Client: The target is a DUF2314 domain-containing protein from Acinetobacter, possibly just one domain of it: MYSLLDCIAQNNEHPTTFHIPDAEDIAQLKVGDFAKIVFLYDETVHTPHGVPVNSERMWIKITEINNSEFKGELDNEPNNKKLSLGMDIKFETKHICNVNFN

The starting antibody Fv is: VH: EVQLVESGGGLVQPGGSLRLSCAASGFTLINHYMSWVRQAPGKGLEWVATIRKGSSIAYYLDSVKGRFTISRDSSKNTLYLQMNSLRAEDTAVYYCAPSSGLSLGYWGQGTLVTVSS VL: DIQMTQSPSSLSASVGDRVTITCKASQNIIVILAWYQQKPGKAPKTLIYLAEFLQTGVPSRFSGSGSGTDFTLTISSLQPEDFATYFCLQAYSLTKTFGQGTKVEIK

This is the structural model for those sequences.
């Protein structure tokens, strides 16, 4: 079980240490670009080296954009076994902590 | 502790030039889109120019293209607006502002530019 | 250029009233819209960004909504300090545009 961090709320609480994209970068996202999302886990998962983690920041390759709603494919190998590389992920503008233009 | 301080305004004749400055503290200018916005006396807000984060690529209001140049000096953490061929309709208070949609939604107090004979 | 049309241009209201201001974009701007407040003789102040999110320090009586072309700023219970002019801004295009402004006056 997982949820997605509201990155805008996190930036409001920690404006100098947790960054979000400028609105102009969000406006320029297209299908094929990447968005970085913070996955929050209900239960601790372990990295291959045994390090316990409760969250992961992972890239999503965008496949659909509908106003503030996005769909994409997970582009990192997750440590959480309930997730998989290439899995379809739905997210919103507020969940984006970084962008990468293809 | 974010602060933006505009300066360089003044009285200038039509056809003249001015350079406005916006000194920033509390954040690093080059990491953000930055804009100049103006307000003529008794009028609404008008966007003038934007510079892209991390580059010199810029976008302008049509009526100022070719006359105004937005730039920055990252070593001084300062944004500039070079205004040439000034016209009476350029008379306004000029504000610098970071990108809309940031929690850094601070505006400076503005600097007045008056273009008059 | 993307045109932003604010409605109304001005309104009169009493303390405690619910106030609604709208902006209509000439094309889809997704949610890339901000709201600003400006009091006479003062610099503008950011109220809302990305259509719905309150800037730090803005009272919860302010709210924003909308997506696409139609956007709304709501003040749930008008206070004396809210008498001001309000502007929307689209930043979807890098050639940004403000709405014409809405002056909120005491009745």
């Amino acid at each position: 079980m997982y949820s997605l961090l509201d990155c805008i709320a996190q930036n409001n609480e920690h404006p100098t240490t947790f960054h979000i994209p400028d609105a102009e970068d969000i406006a320029q996202l297209k299908v094929g670009d990447f968005a970085k999302i913070v996955f929050l886990y209900d239960e601790t998962v372990h990295t291959p080296h045994g390090v316990p983690v409760n969250s992961e920041r992972m890239w999503i390759k965008i496949t659909e954009i509908n106003n503030s709603e996005f769909k994409g494919e997970l582009d990192n190998e997750p440590n959480n076994k309930k997730l998989s590389l290439g899995m379809d992920i739905k997210f919103e503008t507020k969940h984006i902590c970084n962008v990468n233009f293809n | 502790e974010v602060q933006l301080v505009e300066s360089g305004g003044g009285l200038v004749q039509p056809g003249g030039s001015l350079r406005l400055s916006c000194a920033a503290s509390g954040f690093t200018l080059i990491n953000h889109y930055m804009s100049w916005v103006r307000q003529a006396p008794g009028k609404g807000l008008e966007w003038v120019a934007t510079i892209r984060k991390g580059s010199s690529i810029a976008y302008y209001l049509d009526s100022v293209k070719g006359r105004f140049t937005i730039s920055r000096d990252s070593s001084k953490n300062t944004l500039y607006l070079q205004m040439n061929s000034l016209r009476a309709e350029d008379t306004a208070v000029y504000y610098c502002a970071p990108s809309s949609g940031l929690s850094l939604g601070y505006w400076g107090q503005g600097t007045l530019v008056t273009v008059s004979s | 250029d993307i045109q932003m049309t604010q409605s109304p241009s001005s309104l009169s209201a009493s303390v405690g009233d619910r106030v609604t201001i709208t902006c209509k974009a000439s094309q889809n701007i997704i949610v890339i819209l901000a709201w600003y407040q400006q009091k006479p003789g003062k610099a503008p102040k950011t109220l809302i960004y990305l259509a719905e999110f309150l800037q730090t320090g803005v009272p919860s009586r302010f709210s924003g909504s909308g997506s696409g072309t139609d956007f709304t700023l709501t003040i749930s219970s008008l206070q004396p300090e809210d008498f001001a002019t309000y502007f929307c801004l689209q930043a979807y295009s890098l050639t940004k545009t403000f709405g014409q402004g809405t002056k909120v006056e005491i009745k």

What is the site like?

Consultant: It centres on acidic D22, E24 and D25, followed by I26, A27 and Q28, with I8, N67 and K94 around the edges. Numbering is sequential along each chain, and residues not marked VH or VL are the target's. All structures and binding effects here are computed, not measured.

Client: Should VH N31K/S100L bind worse than the starting design?

Consultant: No, it is predicted to bind better and becomes the baseline. In CDR-H3, VH L100 packs against A23, which the serine only grazes. VH 31 hardly reaches D22 either way, so the added hydrophobic contact is the likelier cause.

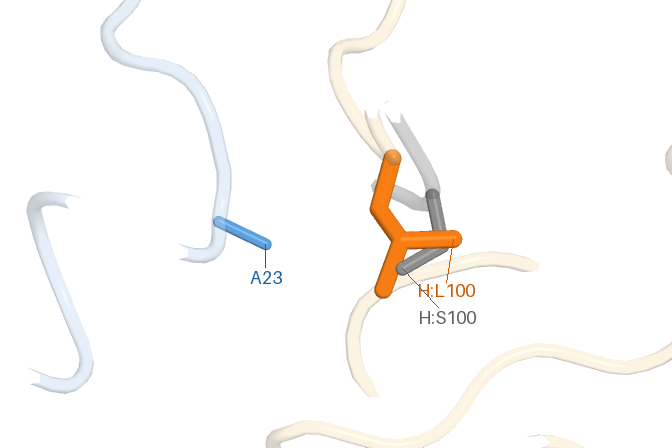
VH S100L beside target A23, with the old side chain gray, the new one orange and target residues blue. Dashes in these pictures mark polar contacts in a single prediction; the discussion ignores those that don't recur across predictions.

Client: Is binding enhanced by VH K31N/VL I30R?

Consultant: Yes, greatly, in the prediction, and both edits are kept. VH 31 reverts and stays marginal. In CDR-L1, the isoleucine rests on N67, while arginine also reaches I65 and hydrogen-bonds to the I26 and A27 backbone. Its donors plausibly suit exposed carbonyls at the helix end.

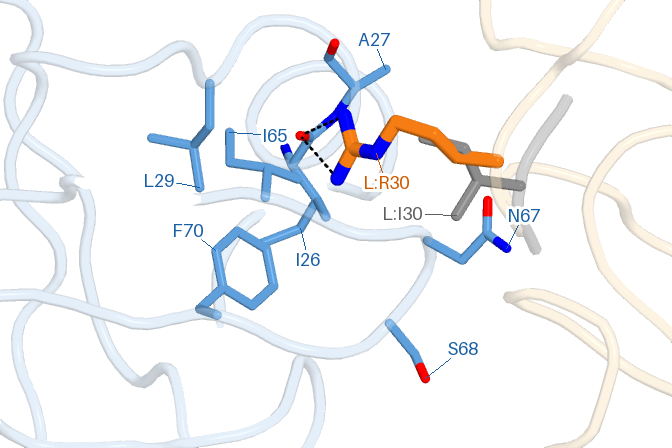
VL I30R with target I26, A27, I65 and N67.

Client: Gain, loss or no change from VH K53L with VL Y49F/A91W?

Consultant: A large predicted loss. Leucine forfeits the VH K53 salt bridge to D25, although VH R52 forms one instead. VL 49 still packs on I8. VL W91 adds bulk against A23 and E24, perhaps crowding the site, as VL I32 loses I26.

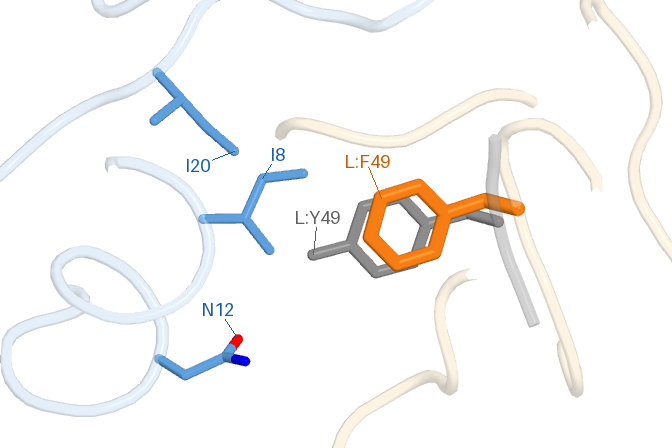
VL Y49F with target I8, N12 and I20.

Client: Should VH S99R/VL R30I bind worse than the baseline?

Consultant: Yes, far worse by prediction. The edits replace a small hydrogen-bond partner for E24 and the arginine holding the helix backbone. No reliable pose emerges, so contacts cannot assign the blame.

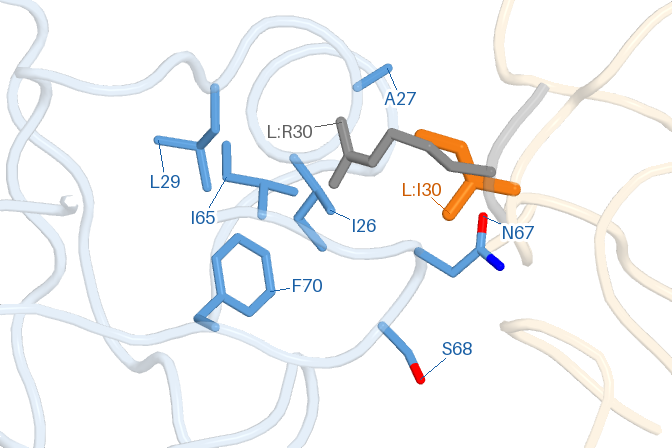
VL R30I with target I26, A27, I65 and N67.

Client: Does VH N31R/S99P with VL R30Q enhance binding?

Consultant: No, predicted binding is essentially unaltered, so the baseline stands. VL Q30 keeps only the N67 contact, and VH P99 gives up the E24 bond. New hydrogen bonds, from VH R31 to H19 and the VH G101 backbone to D22, may compensate.

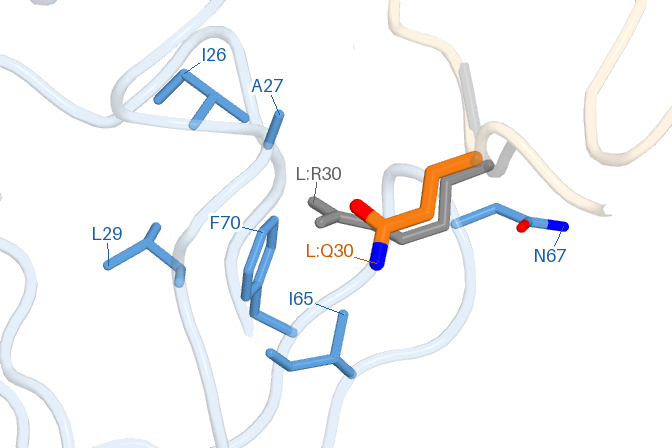
VL R30Q with target I26, A27 and N67.

Client: Gain, loss or no change from VH Y33A/G101S?

Consultant: A large computed loss. In CDR-H1, VH Y33 lies across D22, E24 and D25, hydrogen-bonding to D22 and D25. Alanine scarcely reaches the patch, and neighbouring VH H32 loses D22 too. VH S101 merely brushes D22.

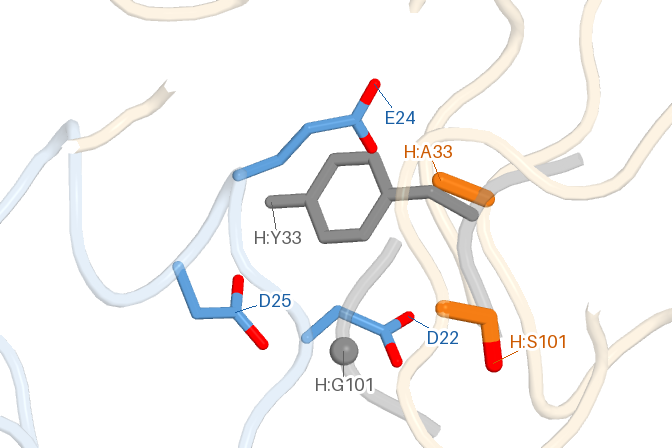
VH Y33A/G101S with target D22, E24 and D25.

Client: Would VH I30G/L102G/G105Q weaken binding?

Consultant: No, it should bind better, and this modelled gain makes it the baseline. VH 30 and 105 make no lasting contact before or after. VH L102 only skims N11 and I20, whereas glycine bonds backbone to backbone with A23. The VH L100 and G101 backbones now bond to D22, and VH S103 to E24. Glycine may let the loop settle closer, though no variant isolates it.

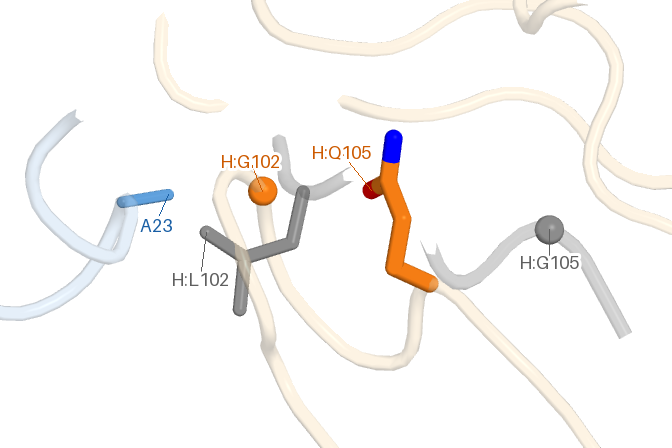
VH L102G/G105Q with target A23, the old binder laid onto the new pose.

Client: Is binding enhanced by VH Y33I/G101D?

Consultant: No, it is predicted to fall sharply, with no dependable pose. Isoleucine lacks the tyrosine's hydroxyl, and aspartate puts negative charge where glycine bonds to D22. Either could be responsible.

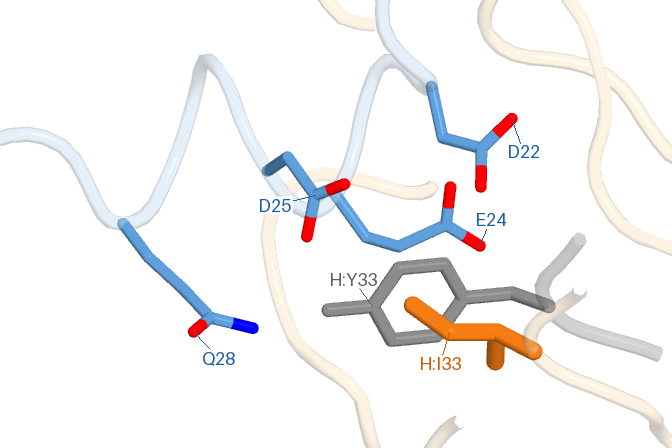
VH Y33I with target D22, E24, D25 and Q28.

Client: Gain, loss or no change from VH Y33S/K53I/S99I?

Consultant: A large predicted loss. VH S33 bonds to D22 but no longer covers E24, D25 or Q28. VH I53 cannot form a salt bridge, and VH I99 loses D22 and E24. VH R52 pairing with D25 is apparently not enough.

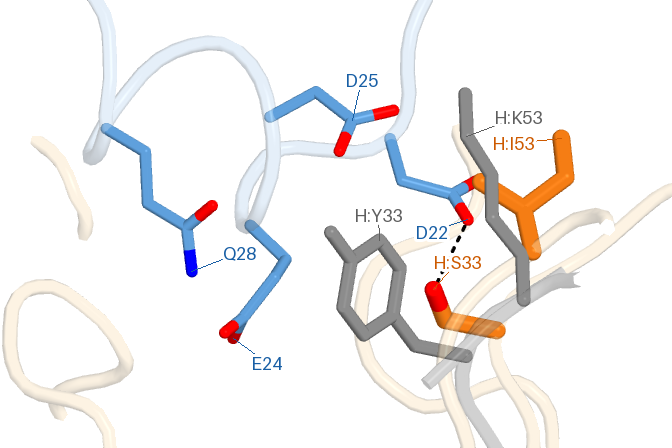
VH Y33S/K53I with target D22, E24, D25 and Q28.

Client: Should VH G101L/VL I32F bind worse?

Consultant: Yes, it is expected to. VH L101 packs on N11 and I20, but the CDR-H3 backbone bonds to D22 and A23 disappear. VL F32 keeps I26 and A27 while losing A23. Extra bulk may spoil a close fit.

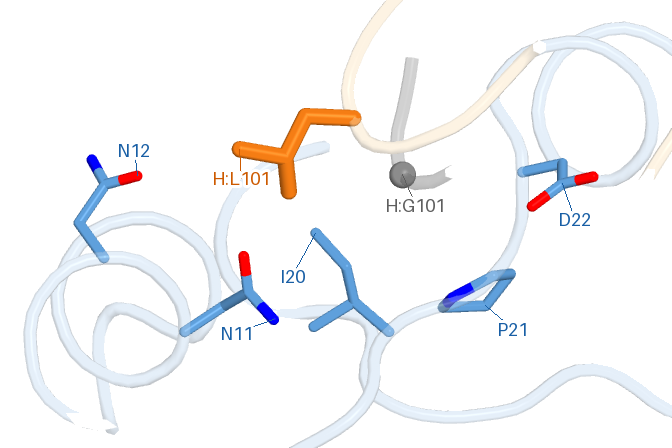
VH G101L with target N11, I20 and D22.

Client: Does VH R52K/VL L50I improve binding?

Consultant: No, the prediction is about level, so neither is kept. VH 52 loses its Q28 hydrogen bond and VL 50 loosens against T93, while VL L94 gains packing on Q28. These conservative swaps seem tolerable.

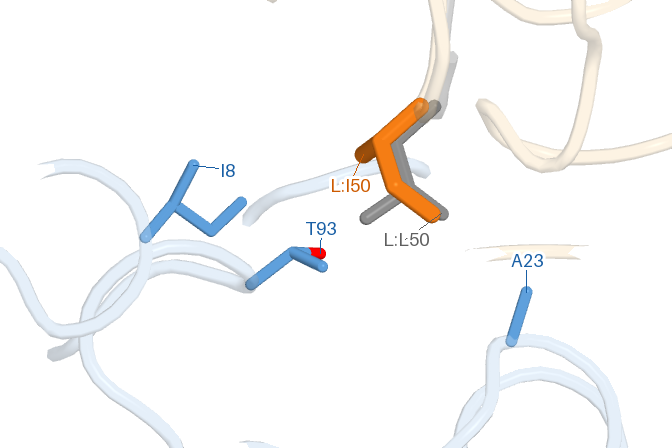
VL L50I with target I8, A23 and T93.

Client: Gain, loss or no change from VH Y33L/G101S with VL F53L?

Consultant: A large modelled loss. VH L33 retains the D22 backbone bond and E24 packing, but cannot hydrogen-bond to D25 or Q28. VH S101 trades its backbone bond to D22 for packing, and VL L53 keeps I8 but loses K94.

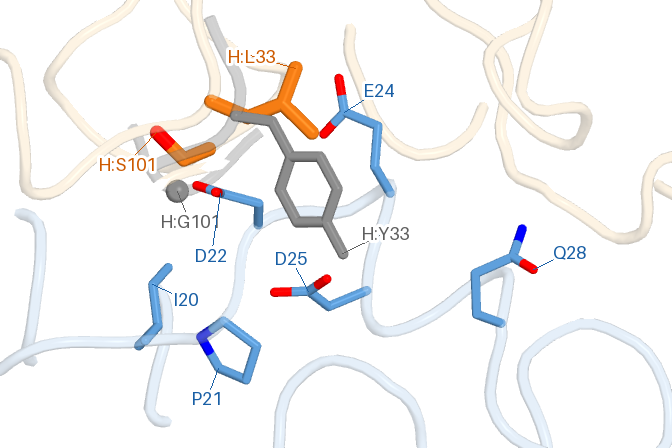
VH Y33L/G101S with target D22, E24, D25 and Q28.

Client: Would VL L50N/Y92F bind worse than the baseline?

Consultant: Yes, according to the prediction. VL N50 loses the leucine's packing on T93, while VL F92 sits closer to A27. Isoleucine also loosens that T93 contact without a net cost, so polarity near I8 and A23, or the missing VL 92 hydroxyl, may matter more.

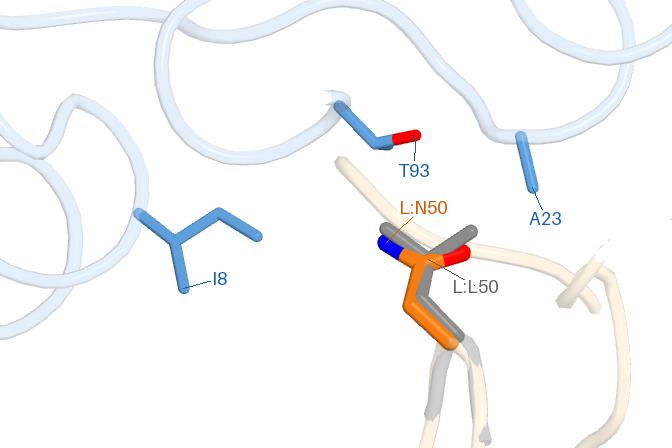
VL L50N with target I8, A23 and T93.

Client: Is binding enhanced by VH Y33W/S103W?

Consultant: No, predicted binding is much diminished. VH W33 preserves many of the tyrosine's contacts, though not the Q28 hydrogen bond. VH W103 swaps the E24 bond for packing on A23. VH L100 loses its D22 bond and VL I32 loses I26, which suggests crowding.

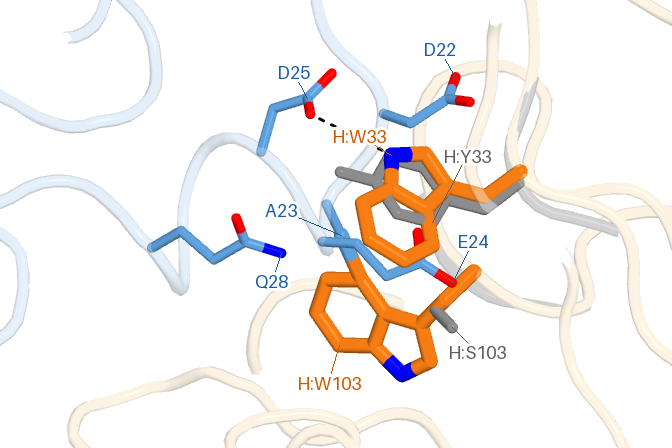
VH Y33W/S103W with target D22, A23, E24, D25 and Q28.

Client: Gain, loss or no change from VH S103D/VL F53N?

Consultant: A predicted loss. VH D103 replaces a hydrogen bond to E24 with a nearby like charge, which probably repels. VL N53 still meets I8 but lacks the ring's contact with K94.

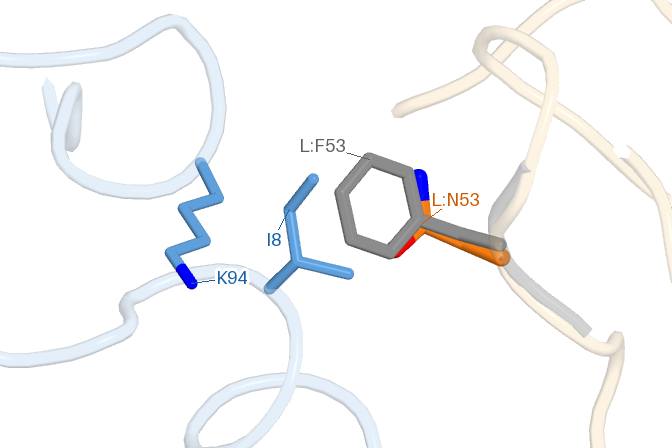
VL F53N with target I8 and K94.

Client: Should VL Y49K/T56V bind worse?

Consultant: No, it is expected to bind about the same, and the baseline stays. Framework residue VL 49 exchanges packing on I8 for a hydrogen bond to N12, and VL V56 packs on N12, which threonine only grazes. This edge looks adaptable.

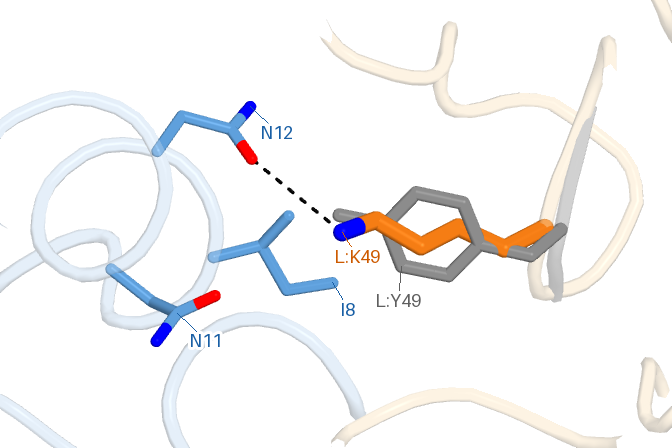
VL Y49K with target I8, N11 and N12.

Client: Which design comes out best?

Consultant: The one carrying VH I30G/S100L/L102G/G105Q and VL I30R. It is predicted to bind far better than the start, with a confidently modelled interface: VH: EVQLVESGGGLVQPGGSLRLSCAASGFTLGNHYMSWVRQAPGKGLEWVATIRKGSSIAYYLDSVKGRFTISRDSSKNTLYLQMNSLRAEDTAVYYCAPSLGGSLQYWGQGTLVTVSS VL: DIQMTQSPSSLSASVGDRVTITCKASQNIRVILAWYQQKPGKAPKTLIYLAEFLQTGVPSRFSGSGSGTDFTLTISSLQPEDFATYFCLQAYSLTKTFGQGTKVEIK

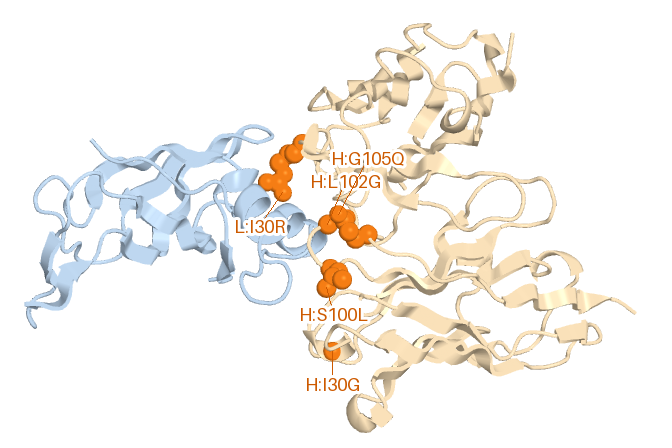
The final complex, target pale blue and binder pale orange, with side chains that differ from the start as orange spheres.

Client: What does this target want from a binder?

Consultant: The predictions favor surrounding D22, E24 and D25 with hydrogen-bond donors and positive charge: VH H32, Y33, K53, S99 and S103, plus VL K96. Every variant replacing VH Y33 fares far worse, though each carries other edits. They also favor glycines at VH 101 and 102, where the backbone meets D22 and A23, arginine at VL 30 for the I26 and A27 backbone, and hydrophobic side chains at VL 32, 50 and 53.

VH 31, VH 52 and VL 49 appear more forgiving. The predictions argue against acidic residues facing the acidic patch, extra bulk at VH 101 or 103, and trading the central polar contacts for hydrophobic ones.